A binder at this site has to meet two kinds of chemistry at once. The mostly helical surface carries glutamates and lysines, which are costly to bury without a polar partner, and right beside them lie aromatic and aliphatic side chains suited to close nonpolar packing. The target is a peptidyl-tRNA hydrolase from Meliponini, possibly a single domain of it, and the binder is an antibody Fv. All structures and binding outcomes here are predictions, with no measured affinities behind them.

Target sequence: MKYRNKNQCGERKSNKSINPLINRRQPDPLQYVFYAILNTDLQMNQGIAAANIAIALMFLYNKLETNNVKCQYIDCWKRNGQRIIILKGYDHKHLKYLQEEVKFLALGTYVVRNKWNRNGTIKVLAVFGQKEYLQEVFEGLSYLR

Starting Fv: VH: EVQLVESGGGLVQPGGSLRLSCAASEFTSGNDRFSWVRQAPGKGLEWVSVIYPSGSTDYADSVKGRFTISRDSSKNTLYLQMNSLRAEDTAVYYCARRDGIFPLAYWGQGTLVTVSS VL: DIQMTQPPSPLFASVGDRVTITCRASQSIGKKLAWYQQKPGKAPKLLIYKASTLQSGVPSRFSGSGSETEFTLTISSLQPDDFATYYCQQSIMLPKTFGQGTKVEIK

Here is the predicted structure of the unmutated complex.
């Protein structure tokens, strides 16, 4: 693994670096979150579903963590509760729709398919970004229990 | 303020083709999502197609394989190519745009397509 | 596909009446529901999104409520301008289906 540039990835700016004009009116610190959306139409058993969710999140994490700019958001996520939310999607078409809905809102996405090409059915959609933006897209989906 | 103007409607025979255009007063990059929605005479609204900023598209089952949505961002124009037209495709066709994650906030005035022998 | 069901049209009402229009989804859509108003020969106009949020410029006599599968559009005091057809639409997944519409007509 190549040495990561510490100035881009390992440092979160303190509240003191925030513009003083808006400092008193800032909401709570930004919350970064991983979402995983499971394709329930495939009727995977618990073990297979868990493994595919883990794969999706691990690949997304690595993709972001090794990015020179986006790794800083992973560092923030690590310090701010490491939140992961796992939801049910209806089927492949629904997950593809959700992927399009988050494409320009998310900091990153990753999909696990039943085949390694784009023709494969999506098993899991993983998404990382600011909870405030992403929750509007995923509102209404049931939690995985 | 966003304005949408459809054109290209008219009378066409079954099996024919027609291309609709939708001129937008402005395109904003990033999150613009355009849809076609149609309304048969005396009937309700039916979603037809969407194009995303990415270029990805999707279609209602009733038109899949026959209709193609596209856009030309340099001309601020959305298109709907309609092939193999059927009588049941007779409708007023609206183009509509989302504003971010909100539903269809901006609508054109519509253009009538009549498919008749 | 998610089916959106509205009660049979027309709904007859008088100016000043409280009018309630319902919409039911065939499966849960959370609060991903919009209401549109359409007058003859005109394009639909967005009234409400996220089940209960009024679009800018919409009179406060319009309100929306509900979640999951059952939703309501209410006009607190019907005005002459409110005689129109009202459609609900779900936006949780494609195709973004509409209800068949409920026409509000003068009694």

Binder residues are marked HC (heavy chain) or LC (light chain) and numbered sequentially along each chain. Unmarked residues belong to the target. Each mutant is compared with the parent sequence, the best design up to that point.

In the starting model, HC R33 and HC R98 form salt bridges with E101, while CDR-H2 lies against E100, K103 and F104. CDR-L3 covers Y90, H94, Y97, G140 and L141, and light-chain lysines engage the stretch from E136 to E139.

LC I92Y, in CDR-L3, leaves predicted binding about the same. The isoleucine packs against G140 and L141, whereas the tyrosine keeps L141 and trades G140 for H94. With small gains and losses elsewhere too, the ring seems to rearrange the packing without adding to it. The parent sequence stays.

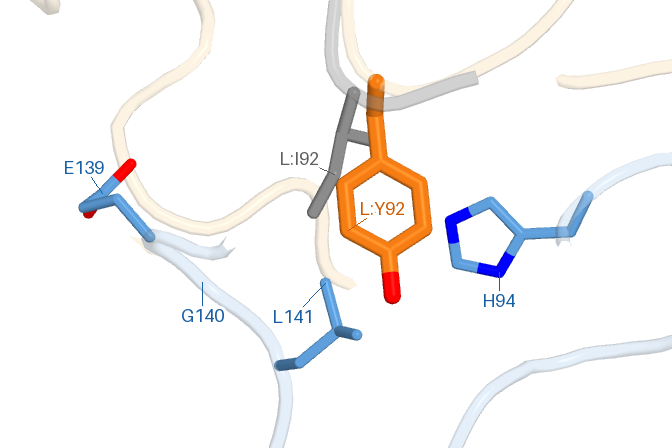
LC I92Y beside target H94, G140 and L141, with the old side chain gray, the new one orange and target residues blue. These views use one predicted model apiece and draw its polar contacts as dashes; only those that persist from model to model count as bonds in the text.

HC G100F, in CDR-H3, is predicted to bind better. The glycine has no lasting contact with the target, while the phenylalanine reaches I22 and L105. Covering these aliphatic side chains with a nonpolar ring probably accounts for the gain, and the mutant becomes the parent sequence.

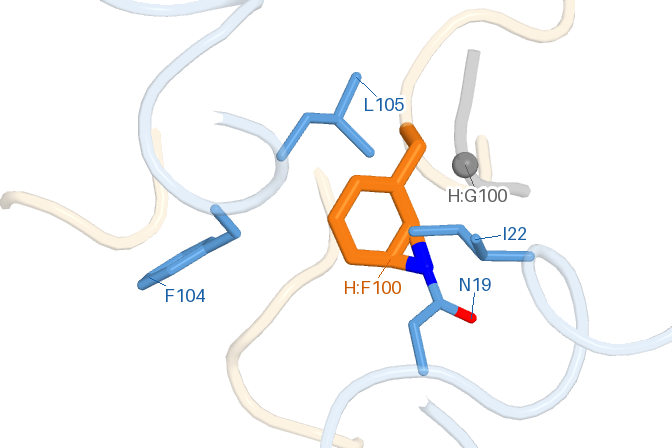
HC G100F near target I22, F104 and L105, with the old binder laid onto the new pose.

For HC Y52L, in CDR-H2, the predicted effect is negative. Leucine still rests on E100, but the neighboring HC S54 and HC S56 lose their packing on K103 and E100, and LC K31 loses a backbone hydrogen bond to E139. New contacts, including a salt bridge from HC D58 to K93, do not compensate. The flat ring may help seat the whole loop, and tyrosine is retained.

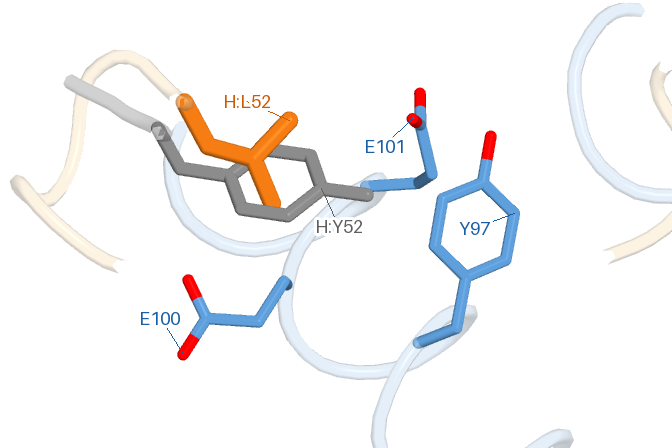
HC Y52L with target Y97, E100 and E101.

HC I101K, in CDR-H3, makes little difference to predicted binding. Lysine lies against E136 just as isoleucine does, without forming the salt bridge that their charges would allow. HC F100 picks up Y133 and E136, but the light chain gives up hydrogen bonds to Y97 and E139. The replacement is not kept.

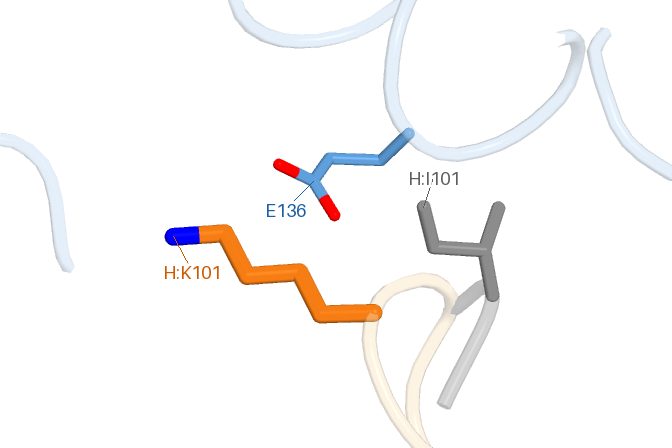
HC I101K beside target E136, with the old binder laid onto the new pose.

With LC I92F, predicted binding improves. Phenylalanine preserves the isoleucine's contacts with G140 and L141 and adds Y90 and H94, while LC Q27 now packs on Y90 and hydrogen-bonds to it. The ring appears to span the patch from the aromatic residues to the loop. Tyrosine did not achieve this in the earlier background, perhaps because its hydroxyl forces a different placement. LC F92 is carried forward.

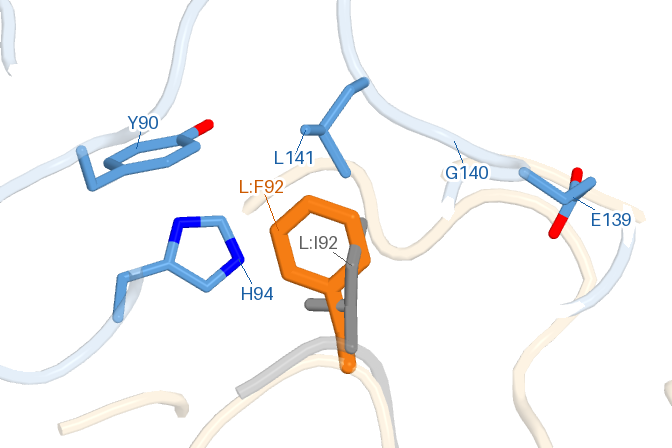
LC I92F among target Y90, H94, G140 and L141.

The predicted effect of HC I101R is neutral. In this parent sequence the isoleucine has no persistent target contact, and arginine only grazes Y133. Neither positive side chain tried here pairs with E136, which suggests that nearness to an acid is not enough. Isoleucine remains.

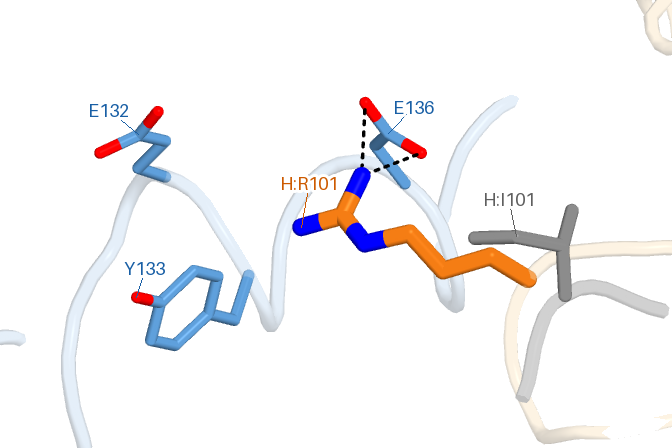
HC I101R near target E132, Y133 and E136.

The double mutant HC R33L with HC R98Y, in CDR-H1 and CDR-H3, is predicted to bind worse. Both arginines form salt bridges with E101, and HC R33 also hydrogen-bonds to the backbone of E100 and E101. Leucine merely brushes E101, and tyrosine finds no steady partner. Leaving this carboxylate without a countercharge is the likely cost, though the pair does not reveal each replacement's share. Both are dropped.

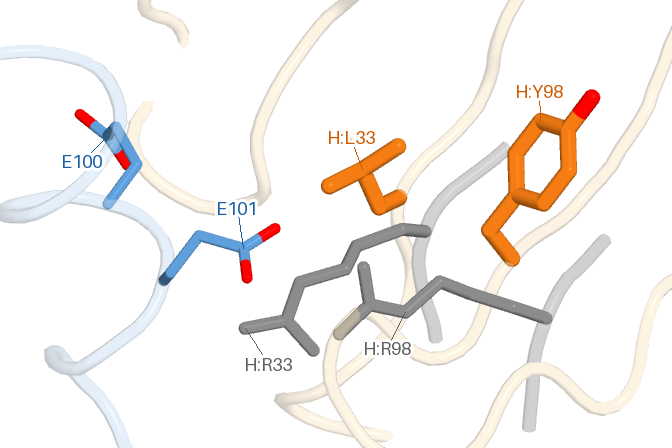
HC R33L and HC R98Y with target E100 and E101.

LC M93S, in CDR-L3, has a strongly negative predicted effect. Methionine packs against Y90 and H94, whereas serine makes only glancing contact with H94 and Y97. A long, flexible, sulfur-bearing side chain fits well against aromatic rings, and a short polar one probably leaves that space unfilled. The methionine stays.

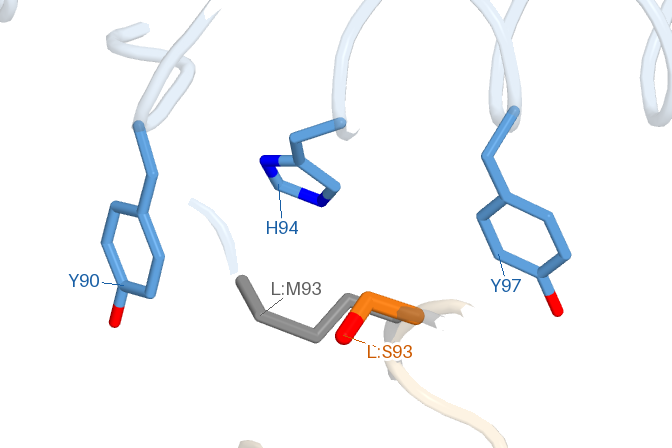
LC M93S with target Y90, H94 and Y97.

HC R33F is predicted to bind about as well as the parent sequence. The arginine's salt bridge and backbone hydrogen bonds give way to ring packing on E100, and HC D58 gains a salt bridge with the target's K96. HC R98 is still present, so one arginine at E101 may suffice when other contacts make up the difference. With no gain, the replacement is set aside.

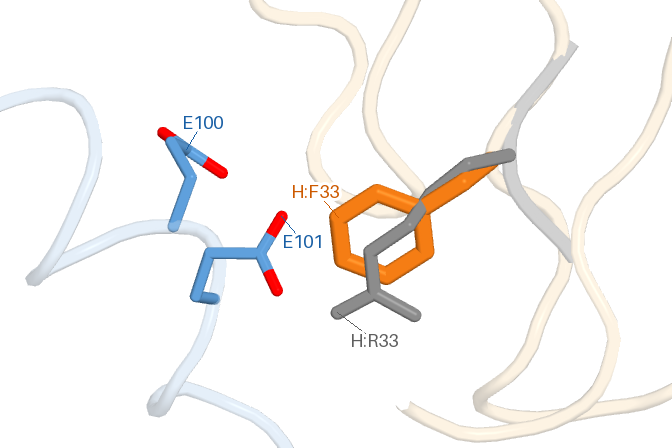
HC R33F beside target E100 and E101.

Combining LC K32N, in CDR-L1, with LC F92V gives a mutant predicted to bind far worse. In the parent sequence, the lysine hydrogen-bonds to the backbone of E136, V137 and E139, and the phenylalanine covers the neighboring aromatic patch. The mutant has no reliable modelled pose, so its contacts cannot be read. Both shorter side chains may fall short of their partners, but neither can be singled out, and neither is kept.

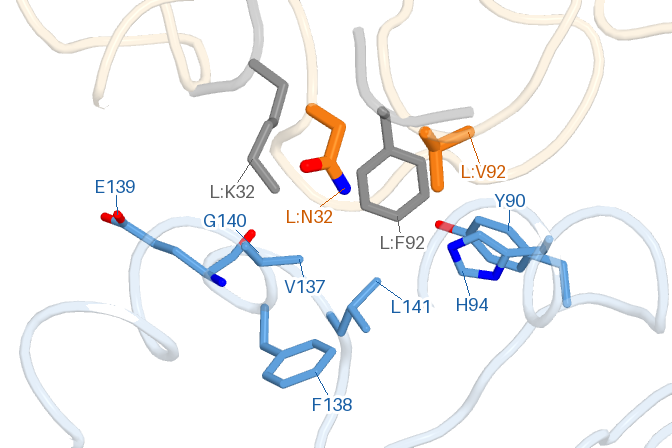
LC K32N and LC F92V with target Y90, H94 and the stretch from V137 to L141.

Predicted binding is essentially unchanged by LC S91Y, in CDR-L3. This position hydrogen-bonds to Y97 through its backbone, which tyrosine does equally well. The ring adds no target contact of its own, although HC N31 now touches L21. The parent sequence keeps its serine.

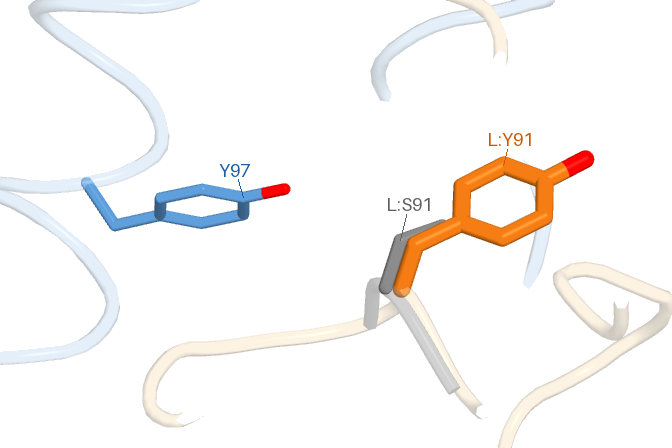
LC S91Y beside target Y97.

For HC Y52K, the predicted effect is strongly negative. The tyrosine here packs on E100 and hydrogen-bonds to E101, while the lysine mutant cannot be placed on the target with confidence. A positive charge might seem suited to these glutamates, but this result and the leucine one suggest that the position depends on a ring's shape. The replacement is rejected.

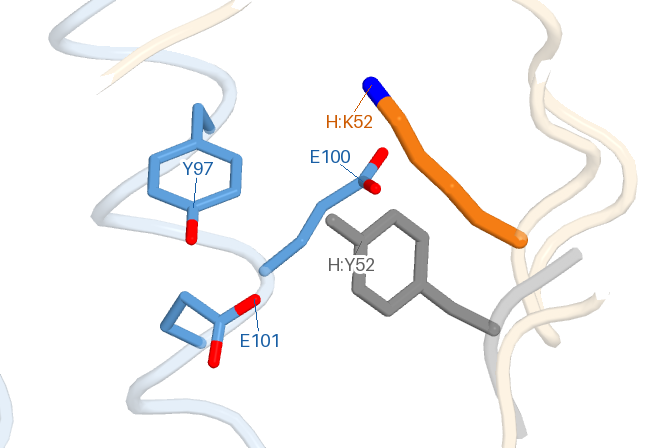
HC Y52K with target Y97, E100 and E101.

LC K96H, in CDR-L3, is predicted to bind better. Lysine only packs against Y97, whereas histidine both packs and forms a hydrogen bond with it. HC Y52 also gains contact with Y97, although HC S56 loses its hydrogen bond to E100. A compact polar ring probably complements the tyrosine better than a flexible charged chain does. This mutant is the new parent sequence.

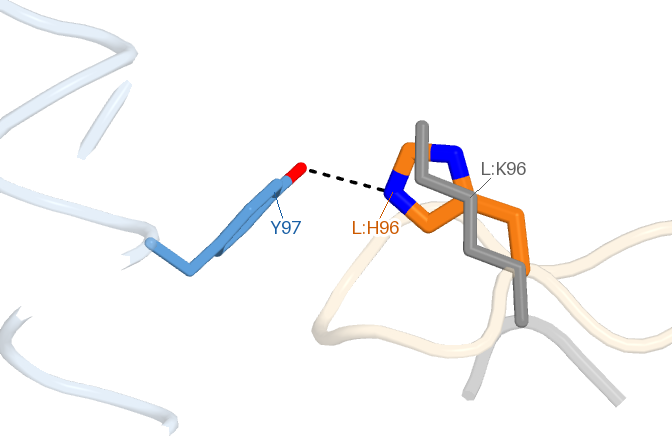
LC K96H beside target Y97.

HC G30L together with LC G30M, in CDR-H1 and CDR-L1, is predicted to bind much worse. The heavy-chain glycine skims F104, and the light-chain one skims E139 and G140. Leucine makes only faint contacts with F104, L105 and Y133, while methionine packs on K88 and L141. The pose shifts, and HC Y52 loses Y97. Added bulk or lost backbone freedom at either position could be responsible, so both glycines stay.

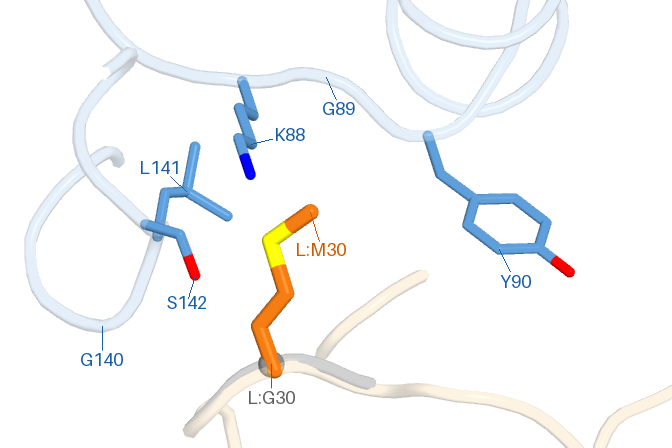
LC G30M near target K88, Y90, G140 and L141, with the old binder laid onto the new pose.

Pairing HC Y52W with HC P103G, in CDR-H3, has a positive predicted effect. Tryptophan repeats the tyrosine's packing on Y97 and E100 and its hydrogen bond to E101, and HC S56 regains its hydrogen bond to E100. Neither proline nor glycine at HC 103 makes steady target contact. The broader ring may fit more closely, or the glycine may relax CDR-H3, but the contacts do not settle which. Both replacements are carried forward.

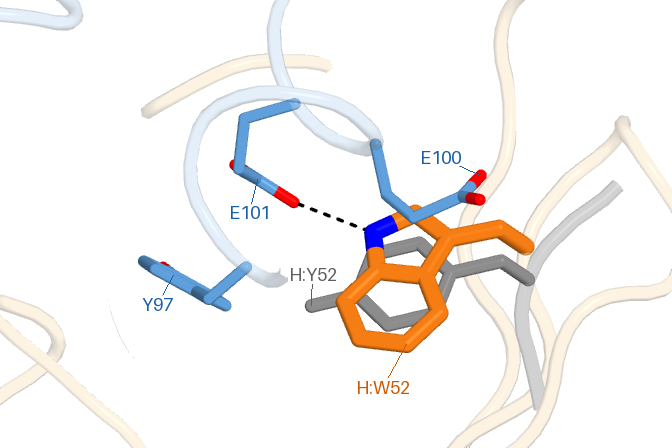
HC Y52W with target Y97, E100 and E101.

HC S56I, in CDR-H2, has no clear effect on predicted binding. Isoleucine retains the serine's packing on E100 but cannot make its hydrogen bond. That bond seems dispensable, perhaps because HC S54 also serves E100. The parent sequence is unchanged.

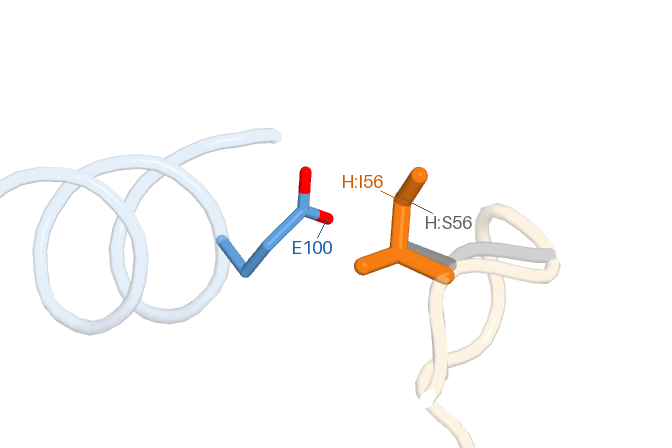
HC S56I beside target E100.

HC S56G with the framework replacement LC Y49L also leaves predicted binding roughly level. Glycine loses the hydrogen bond and most of the contact with E100, and neither residue at LC 49 engages the target consistently. Elsewhere, HC F100 exchanges E136 and V137 for R24, while HC F102 picks up E136. The result fits a tolerant HC 56, and neither replacement is adopted.

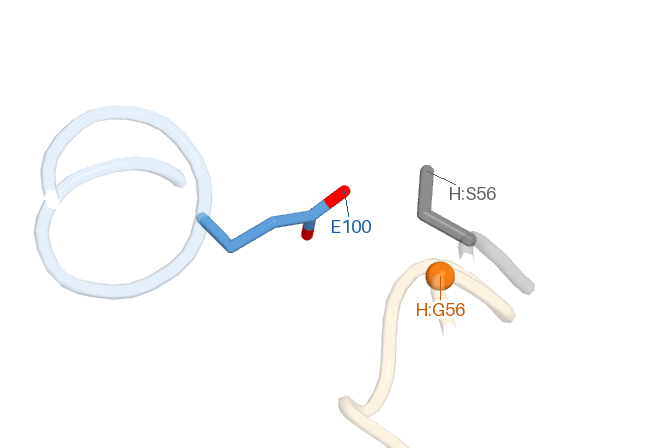
HC S56G beside target E100.

The best design carries HC Y52W, HC G100F, HC P103G, LC I92F and LC K96H. It is predicted to bind far better than the starting Fv, and its interface is modelled with confidence.

Final Fv: VH: EVQLVESGGGLVQPGGSLRLSCAASEFTSGNDRFSWVRQAPGKGLEWVSVIWPSGSTDYADSVKGRFTISRDSSKNTLYLQMNSLRAEDTAVYYCARRDFIFGLAYWGQGTLVTVSS VL: DIQMTQPPSPLFASVGDRVTITCRASQSIGKKLAWYQQKPGKAPKLLIYKASTLQSGVPSRFSGSGSETEFTLTISSLQPDDFATYYCQQSFMLPHTFGQGTKVEIK

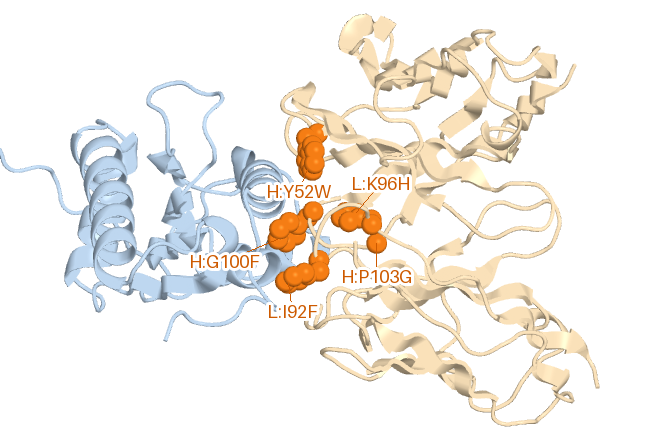
The whole final complex, with the target pale blue, the binder pale orange and the side chains that differ from the start as orange spheres.

The predictions favor a binder that covers this target's nonpolar surface with rings while keeping polar partners for its acids and backbone. They favor phenylalanine at LC 92 and methionine at LC 93 for the patch around Y90 and H94, and histidine at LC 96 for Y97. HC 100 benefits from phenylalanine, which in the final model lies on L105, E136 and V137. HC 52 calls for an aromatic side chain that packs on Y97 and E100 and can donate a hydrogen bond to E101. An arginine should stay at E101, and LC K32 is worth keeping against the backbone from E136 to E139, although it was never changed alone.

HC 56, HC 101 and LC 91 tolerate the replacements tried but gain nothing from them. The models argue against leucine or lysine at HC 52, serine at LC 93, removing both arginines from E101, shortening LC 32 and LC 92 together, and enlarging both position-30 glycines at once.